# Fitting an antibody to the helices of a DUF2783 protein

A helical surface that mixes oily side chains with charged and polar ones poses an awkward chemical problem. A binder has to cover the greasy parts while offering partners to any polar groups it takes away from water. Here the target is a DUF2783 domain-containing protein from Pseudomonadaceae, and the binder is an antibody Fv with a heavy chain (HC) and a light chain (LC).

Target sequence: MRTTRTLRKTLDLVASHNEDAALTVMRAAERTSDEVLRQQLLNVIHLLNQDAGDLRSMREQMELQRA

Starting design: VH: QVQLVQSGAEVKKPGSSVKVSCKASGGSISRAAIGWVRQAPGQGLEWVGSVIPSLRYINYARKFQGRVTITADKSSNIAYMELTSLRFEDTAVYYCARGISDDDPLRSFNYLGALDVWGQGTTVTVSS VL: QSALTQPPSASGSPGQSVTISCTGTYNDGGLLRYASWYQQHAGKVPKLMIFEANKRPSGVPDRFSGSKSGNTASLTVSGLQAEDEADYYCSSYAHRLNAVVFGGGTKLTVL

A model of the two together, with the target as the first chain:
Amino acid sequence: MRTTRTLRKTLDLVASHNEDAALTVMRAAERTSDEVLRQQLLNVIHLLNQDAGDLRSMREQMELQRA
Amino acid sequence: QVQLVQSGAEVKKPGSSVKVSCKASGGSISRAAIGWVRQAPGQGLEWVGSVIPSLRYINYARKFQGRVTITADKSSNIAYMELTSLRFEDTAVYYCARGISDDDPLRSFNYLGALDVWGQGTTVTVSS
Amino acid sequence: QSALTQPPSASGSPGQSVTISCTGTYNDGGLLRYASWYQQHAGKVPKLMIFEANKRPSGVPDRFSGSKSGNTASLTVSGLQAEDEADYYCSSYAHRLNAVVFGGGTKLTVL
């Protein structure tokens, strides 16, 4: 069974992976001339950032409850 | 150094429209977020919307959705904000501002940039 | 109301330190990771003082500092001077709203 500290670190890691993925997707969005595809890529970035934010919020709540 | 110069003050009647221009000099607006922020007399700052011209990305505050149109002309380096169906409570100073992350469109997109350079403001007065 | 809550006023004497808080109402710690702070003197345009929670733009004195803990961002003005008297606004991007949000502002008075 993982400790609460290990669970918080995992949440941070997954959030960071989403943020790193968003960077890669933005590079593609900037380079594409296809306007429909660009909008789709920007929507993916939006979702990745929402998920990262939710994960970090979850992690912050765990910290405040067990501080 | 980048400067933002806005169009002059406007006096408008309720139900009409206003279009404010924001011309940048000393740097391009293409990859930066250009944000529009208003301030009613004696009140705080309120975000209206933003554009990132290179991405053709426009984001409006929910409160203004359907009444505001934000555009940018990369060739002239001018951004515009048009607000329609004006009400008395739309009386405010309208600012354009450019985000600090002018060479990083992800930062501009994700956070709409910290607004580093501000225009002088355009007073819009809605009265009968 | 605003998703970012600030006290309406704060005060201090010359030479003291004052801290202004900015608390997110959406309980989203990520919201404040990229918080910005603006100074506005009466009749003037806002000036960016802090971005990304704790970074200062060029030309902003190092007596202005920013920090974040949990769901609260803070602006600290040390060595308080008369010209620091102004309104201060926090701002950030709220992912859940897909919107830029400003706090209601804090009027800082130098006694």
């Amino acid at each position: 069974m993982r400790t609460t500290r290990t669970l918080r670190k995992t949440l941070d890691l997954v959030a960071s992976h989403n943020e790193d993925a968003a960077l890669t997707v933005m590079r593609a969005a900037e380079r594409t001339s296809d306007e429909v595809l660009r909008q789709q890529l920007l929507n993916v970035i939006h979702l990745l950032n929402q998920d990262a934010g939710d994960l970090r919020s979850m992690r912050e709540q765990m910290e405040l409850q067990r501080a | 150094q980048v400067q933002l110069v806005q169009s002059g003050a406007e006096v408008k009647k309720p139900g009409s429209s206003v279009k404010v221009s924001c011309k940048a000099s000393g740097g391009s607006i293409s990859r930066a977020a250009i944000g529009w922020v208003r301030q009613a007399p004696g009140q705080g700052l309120e975000w209206v919307g933003s554009v990132i011209p290179s991405l053709r990305y426009i984001n409006y505050a929910r409160k203004f959705q359907g009444r505001v149109t934000i555009t940018a002309d990369k060739s002239s380096n001018i951004a515009y904000m048009e607000l329609t169906s004006l009400r008395f409570e739309d009386t405010a100073v309208y600012y354009c501002a450019r985000g600090i992350s002018d060479d990083d469109p992800l930062r501009s997109f994700n956070y709409l940039g910290a607004l580093d350079v501000w225009g002088q403001g355009t007073t819009v007065t809605v009265s009968s | 109301q605003s998703a970012l809550t600030q006290p309406p006023s704060a005060s201090g004497s010359p030479g003291q330190s004052v801290t202004i808080s900015c608390t997110g109402t959406y309980n989203d710690g990520g919201l404040l990771r990229y918080a910005s702070w603006y100074q506005q003197h009466a009749g003037k345009v806002p000036k960016l003082m802090i971005f990304e929670a704790n970074k200062r733009p060029s030309g902003v004195p190092d007596r202005f500092s920013g920090s974040k803990s949990g769901n609260t961002a803070s602006l600290t003005v040390s060595g308080l001077q008369a010209e620091d008297e102004a309104d201060y606004y926090c701002s950030s991007y709220a992912h859940r709203l897909n919107a830029v949000v400003f706090g209601g502002g804090t009027k800082l008075t130098v006694l």

Every structure and binding change below is computed by a model, and none is measured. Residues are numbered sequentially along each chain, without an antibody numbering scheme. Each candidate is made from the running best and compared with it.

## The heavy chain around the target's Met26

What does HC Leu55Pro + HC Leu106Gly do? Leu55, in CDR-H2, packs against the target's Met26, Glu30 and Leu42, and its backbone hydrogen-bonds to Arg38. Leu106, in CDR-H3, covers the target's Ala22, Leu23 and Met26.

Prediction: The pair destabilizes the complex, and the model cannot place the binder reliably. Both swaps remove hydrophobic surface and alter backbone flexibility, so either could be responsible.

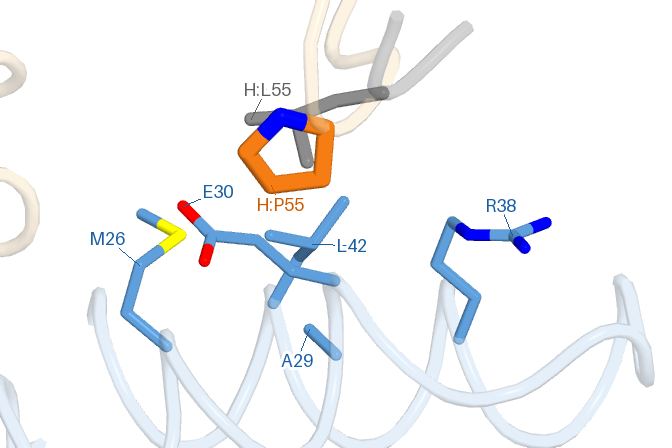
HC Leu55Pro near the target's Met26, Glu30, Arg38 and Leu42, with the old side chain gray, the new one orange and target residues blue. In every panel, a dashed line is a polar contact in that particular model; the text counts only contacts that most of the models share.

How does HC Phe109Val fare? This CDR-H3 ring rests on the target's Met26, Leu42 and Ile45.

Prediction: The complex is destabilized, with no dependable pose. Valine is hydrophobic too, but probably too small to span these residues.

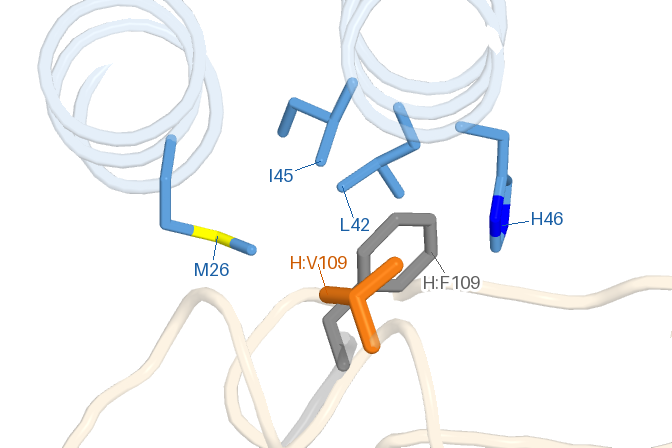
HC Phe109Val with the target's Met26, Leu42, Ile45 and His46.

What about HC Leu106Tyr, which puts a ring where leucine meets the target's Ala22, Leu23 and Met26?

Prediction: Stability is essentially unchanged, and the swap is not kept. Tyrosine preserves that packing and hydrogen-bonds to the target's Asn49. Elsewhere, HC Arg56 bonds to the target's Thr32 backbone, while LC Asp28 approaches the like-charged target Asp54. Gains and costs may cancel.

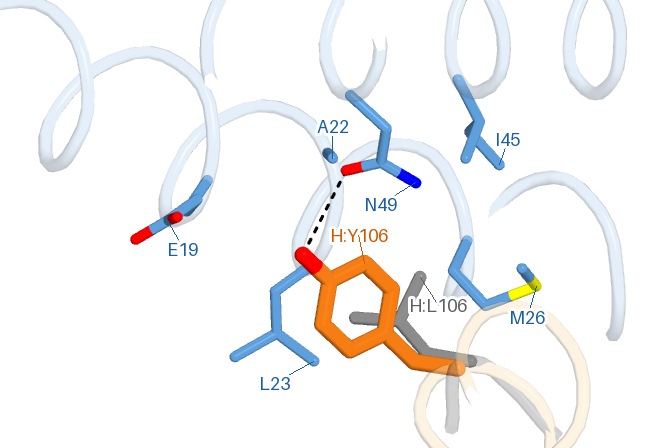
HC Leu106Tyr with the target's Ala22, Leu23, Met26 and Asn49.

And HC Leu106Val, with a shorter side chain facing the same patch?

Prediction: This swap destabilizes the complex and leaves the binding mode uncertain. Since leucine and tyrosine both serve, the position seems to need reach, which valine lacks.

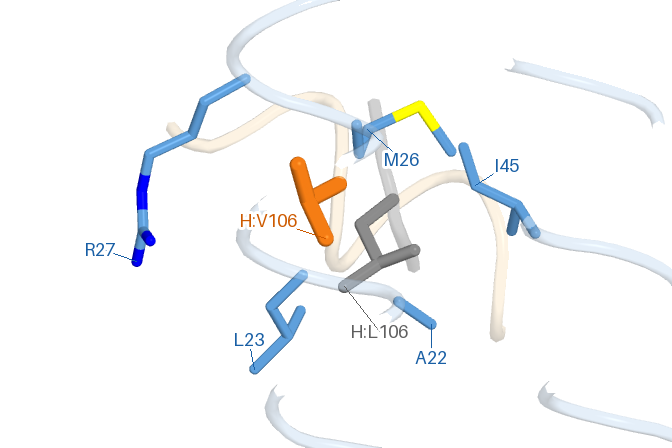
HC Leu106Val with the target's Ala22, Leu23 and Met26.

## CDR-H1 and the light-chain loops

What follows from HC Arg31Met? The CDR-H1 arginine forms a salt bridge with the target's Glu30.

Prediction: The result is a less stable complex with no trustworthy pose. Methionine is long and flexible like arginine, but has no charge to offer the carboxylate, which is the likely cost.

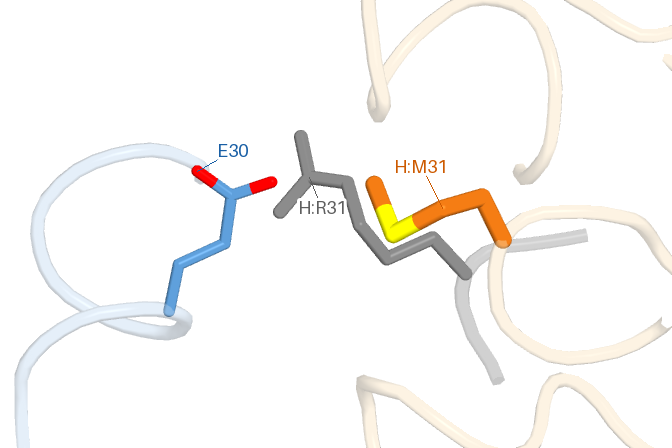
HC Arg31Met with the target's Glu30.

How does the complex take LC Asn27Val? In CDR-L1, Asn27 rests against the target's Gln61 and hydrogen-bonds to it.

Prediction: Stability holds about level, and the running best stays. Valine makes no lasting contact with the target, suggesting that this peripheral hydrogen bond is worth little.

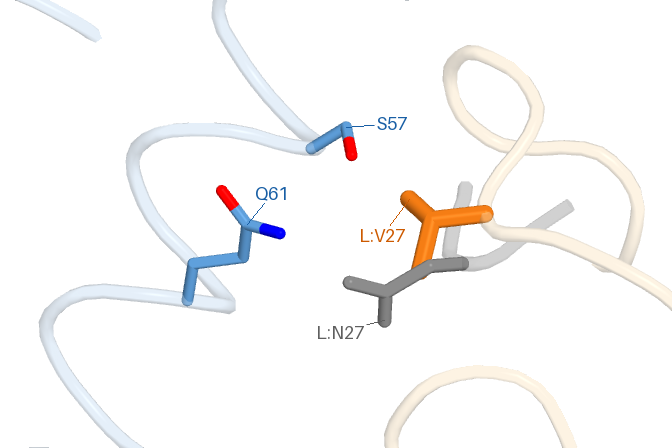
LC Asn27Val with the target's Ser57 and Gln61.

What happens with LC Asn98Thr, at the CDR-L3 position that leans on the target's His46?

Prediction: Threonine destabilizes the complex, and no clear pose emerges. It is polar like asparagine, but branches next to the backbone and may fit the loop or the histidine less well.

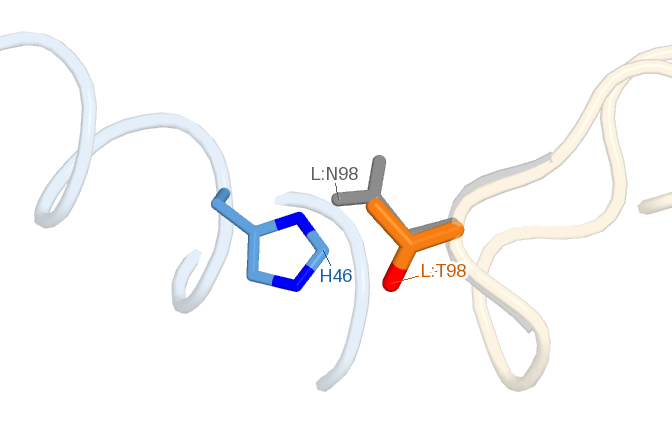
LC Asn98Thr, laid onto the earlier design's pose, with the target's His46.

What if HC Arg31Tyr replaces the salt-bridge partner of the target's Glu30 with a phenol?

Prediction: The complex loses stability, and the model is unsure how the partners meet. Tyrosine can donate a hydrogen bond, but like methionine it lacks the positive charge.

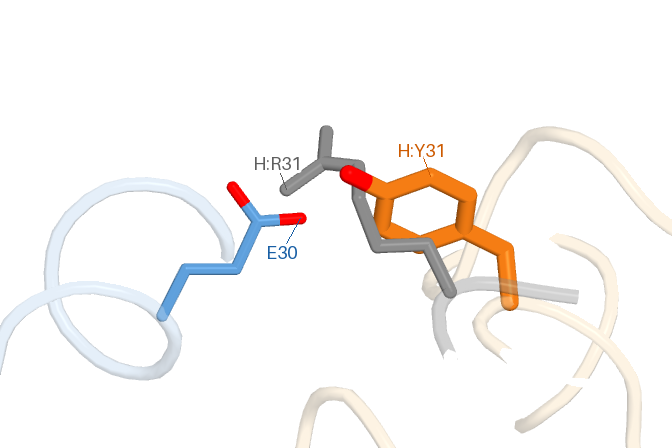
HC Arg31Tyr with the target's Glu30.

Where does LC Asp28Gln lead? This CDR-L1 aspartate only grazes the target's Ser57.

Prediction: Stability hardly moves, so the swap is left behind. Glutamine finds no steady partner, and HC Leu55 loses its backbone bond to the target's Arg38. The charge at this edge position appears to matter little.

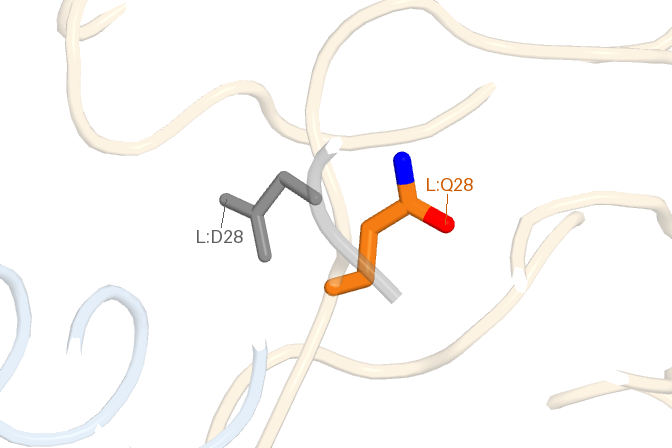
LC Asp28Gln, with the old binder laid onto the new pose and no target residue near enough to draw.

What does LC Leu31Gln + LC Asn98Arg bring? Leu31, in CDR-L1, has no consistent target contact, while Asn98 sits against the target's His46.

Prediction: Together they stabilize the complex and become the running best. Arg98 stays on His46 and reaches the target's Asn43 with a hydrogen bond. HC Tyr57 gains a hydrogen bond to His46, and HC Phe109 now packs against it. Gln31 has no steady contact in this model. Arginine's reach is a plausible explanation, but neither swap is tested alone.

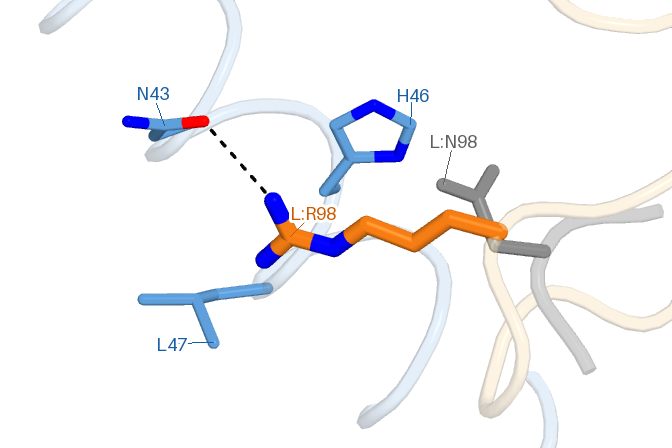
LC Asn98Arg with the target's Asn43, His46 and Leu47.

Next, what of LC Asn27Ser + LC Arg98Thr? Asn27 no longer holds a target contact, whereas Arg98 engages the target's Asn43 and His46.

Prediction: This candidate destabilizes the complex and cannot be positioned with confidence. Threonine is the likelier cause, given its earlier result and the tolerance for valine at LC position 27, though serine may contribute.

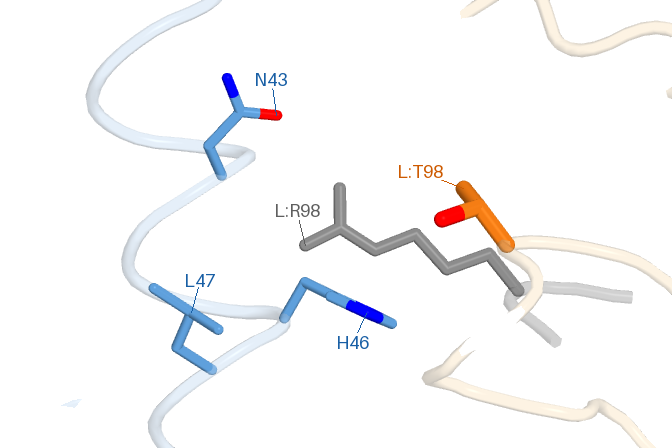
LC Arg98Thr with the target's Asn43, His46 and Leu47.

## The middle of CDR-H3

How does HC Pro105Ile play out? The proline lies against the target's Met26 and Glu30.

Prediction: Isoleucine stabilizes the complex and is carried forward. It touches the same residues, while HC Tyr57 loses its hydrogen bond to the target's His46. The contacts do not explain the gain, though fuller hydrophobic packing or a freer backbone might.

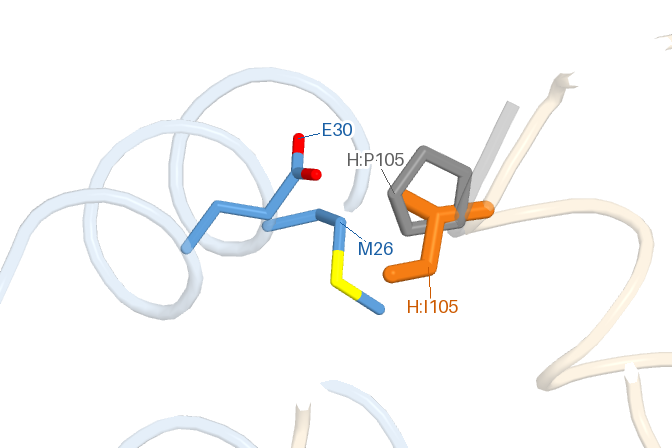
HC Pro105Ile with the target's Met26 and Glu30.

What comes of HC Arg107Pro, at a position with no regular target contact?

Prediction: The complex is greatly stabilized, and this becomes the running best. Proline only brushes the target's Met26, but contacts shift around it. HC Leu106 gains packing on the target's Glu30, HC Asn110 a hydrogen bond to Glu19, and HC Arg56 a backbone bond to Arg38. HC Leu55 loses its packing on the target's Leu42, as does HC Arg56 on Glu35. Proline restricts the backbone, so it may hold the loop in a shape that suits the site.

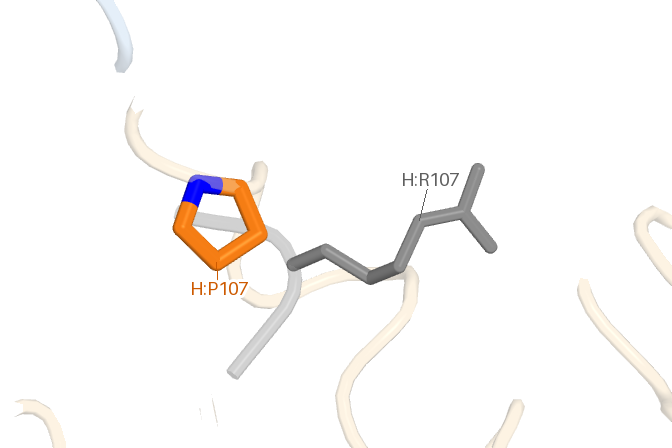
HC Arg107Pro, with no target residue close enough to show.

## CDR-H2 and the target's polar side chains

What does HC Ile52Leu change? This CDR-H2 isoleucine makes no sustained contact with the target.

Prediction: The swap destabilizes the complex. Leucine makes no such contact either, and LC Gln31 loses a hydrogen bond that it now has to the target's Asn49 backbone. The contacts give no direct explanation, but isoleucine's shape may support the loop.

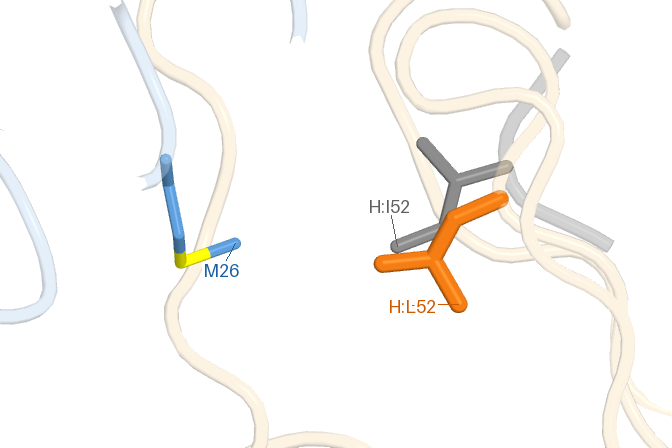
HC Ile52Leu with the target's Met26.

What is the effect of HC Asn110His + LC Tyr34Gln? Both original residues hydrogen-bond to the target's Glu19, and the CDR-L1 tyrosine also packs against it.

Prediction: Stability falls. Neither replacement keeps a target contact, and LC Gln31 loses its hold on the target's Asn49 backbone and Gly53. Both new side chains can donate hydrogen bonds, so geometry is the probable trouble, though their separate effects are unknown.

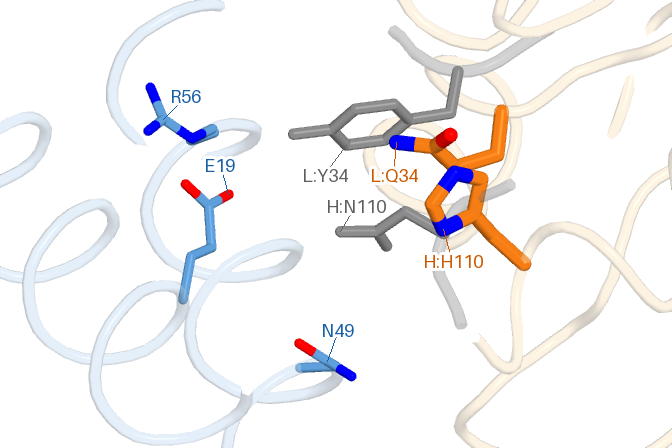
HC Asn110His + LC Tyr34Gln with the target's Glu19, Asn49 and Arg56.

How about HC Tyr57Val? In the running best, this CDR-H2 ring lies across the target's Leu42 and His46.

Prediction: Valine strongly destabilizes the complex. It retains Leu42 but misses His46, and LC Tyr93 also loses its packing and hydrogen bond there. The bond from LC Gln31 to the target's Asn49 disappears, and new packing of LC Tyr26 on the target's Ser57 does not compensate. The ring seems to support a cluster around the histidine.

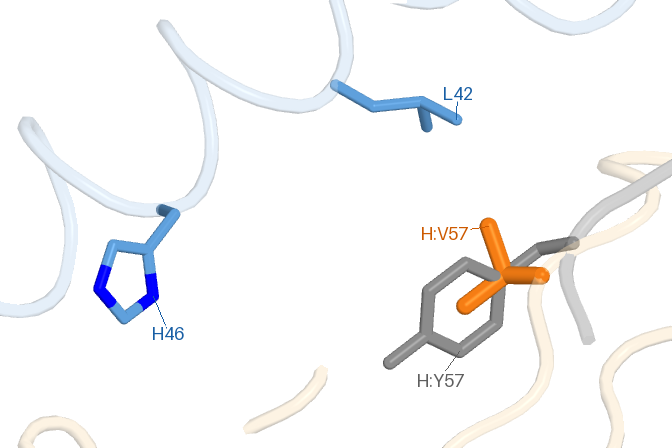
HC Tyr57Val with the target's Leu42 and His46.

And HC Tyr57Ile, which offers the target's Leu42 and His46 one more carbon than valine?

Prediction: Here too the destabilization is large. Isoleucine reaches only Leu42, and the same LC Tyr93 and LC Gln31 contacts vanish. Hydrophobicity alone apparently cannot replace tyrosine's long, flat side chain.

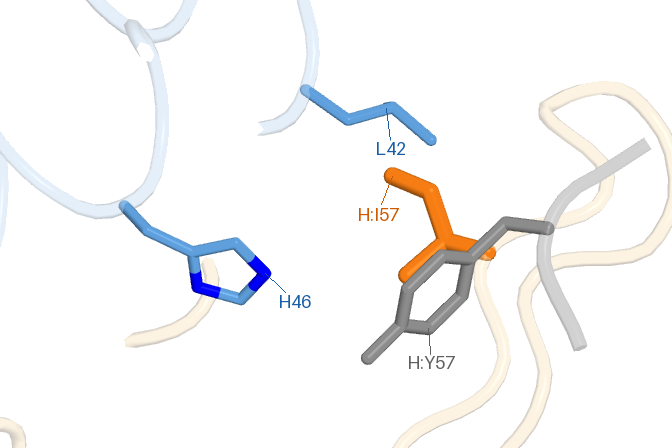
HC Tyr57Ile with the target's Leu42 and His46.

How does HC Arg31Tyr behave in the current running best, where arginine still pairs with the target's Glu30?

Prediction: It again destabilizes the complex. This time tyrosine visibly packs on Glu30 and hydrogen-bonds to it, and LC Tyr26 picks up the target's Ser57. However, HC Ser54 loses its contacts with Glu30, and HC Asn110 its bond to the target's Glu19. A neutral donor seems a poor substitute for the salt bridge.

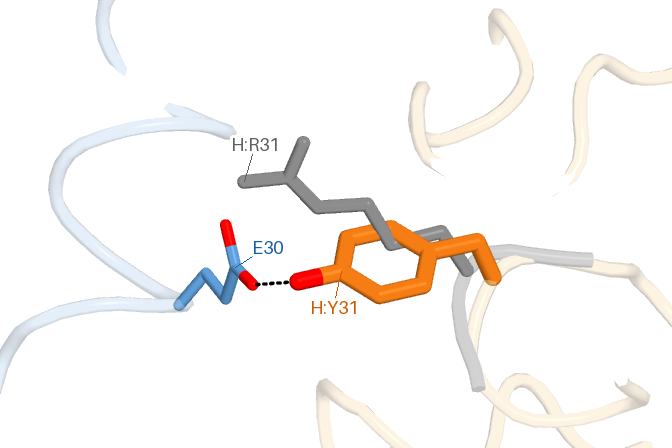
HC Arg31Tyr with the target's Glu30.

## What this target wants

The best design overall carries HC Pro105Ile + HC Arg107Pro + LC Leu31Gln + LC Asn98Arg. It is predicted to form a far more stable complex than the starting design, and its modelled interface is confident.

Final design: VH: QVQLVQSGAEVKKPGSSVKVSCKASGGSISRAAIGWVRQAPGQGLEWVGSVIPSLRYINYARKFQGRVTITADKSSNIAYMELTSLRFEDTAVYYCARGISDDDILPSFNYLGALDVWGQGTTVTVSS VL: QSALTQPPSASGSPGQSVTISCTGTYNDGGQLRYASWYQQHAGKVPKLMIFEANKRPSGVPDRFSGSKSGNTASLTVSGLQAEDEADYYCSSYAHRLRAVVFGGGTKLTVL

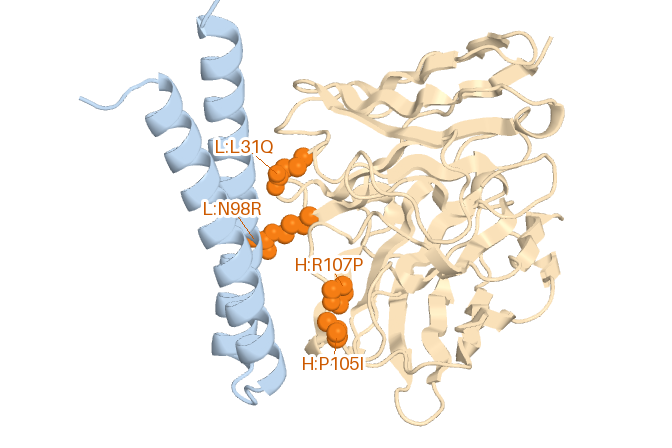
The whole final complex, with the target pale blue, the binder pale orange and side chains that differ from the start as orange spheres.

The predictions favor substantial hydrophobic side chains around the target's Met26, supplied by HC Leu55, Leu106 and Phe109. They also favor HC Ile105 and Pro107, although neither is a main contact in the final model, which suggests that loop shape matters.

Around the target's His46, the model prefers HC Tyr57, accompanied by HC Phe109 and LC Tyr93. LC Arg98 extends this cluster to the target's Asn43, and LC Gln31, introduced with it, bonds to the target's Asn49 backbone.

The target's acids call for well-placed partners: a positive charge at HC position 31 for Glu30, and the donors HC Asn110 and LC Tyr34 for Glu19. The final model also pairs HC Arg56, LC Arg96 and LC Lys68 with the target's Glu35, Asp54 and Glu60, respectively, though no swap tests these.

LC positions 27 and 28 look tolerant. The predictions argue against valine at HC 106 or 109, valine or isoleucine at HC 57, leucine at HC 52, threonine at LC 98, and giving up the charge that faces the target's Glu30.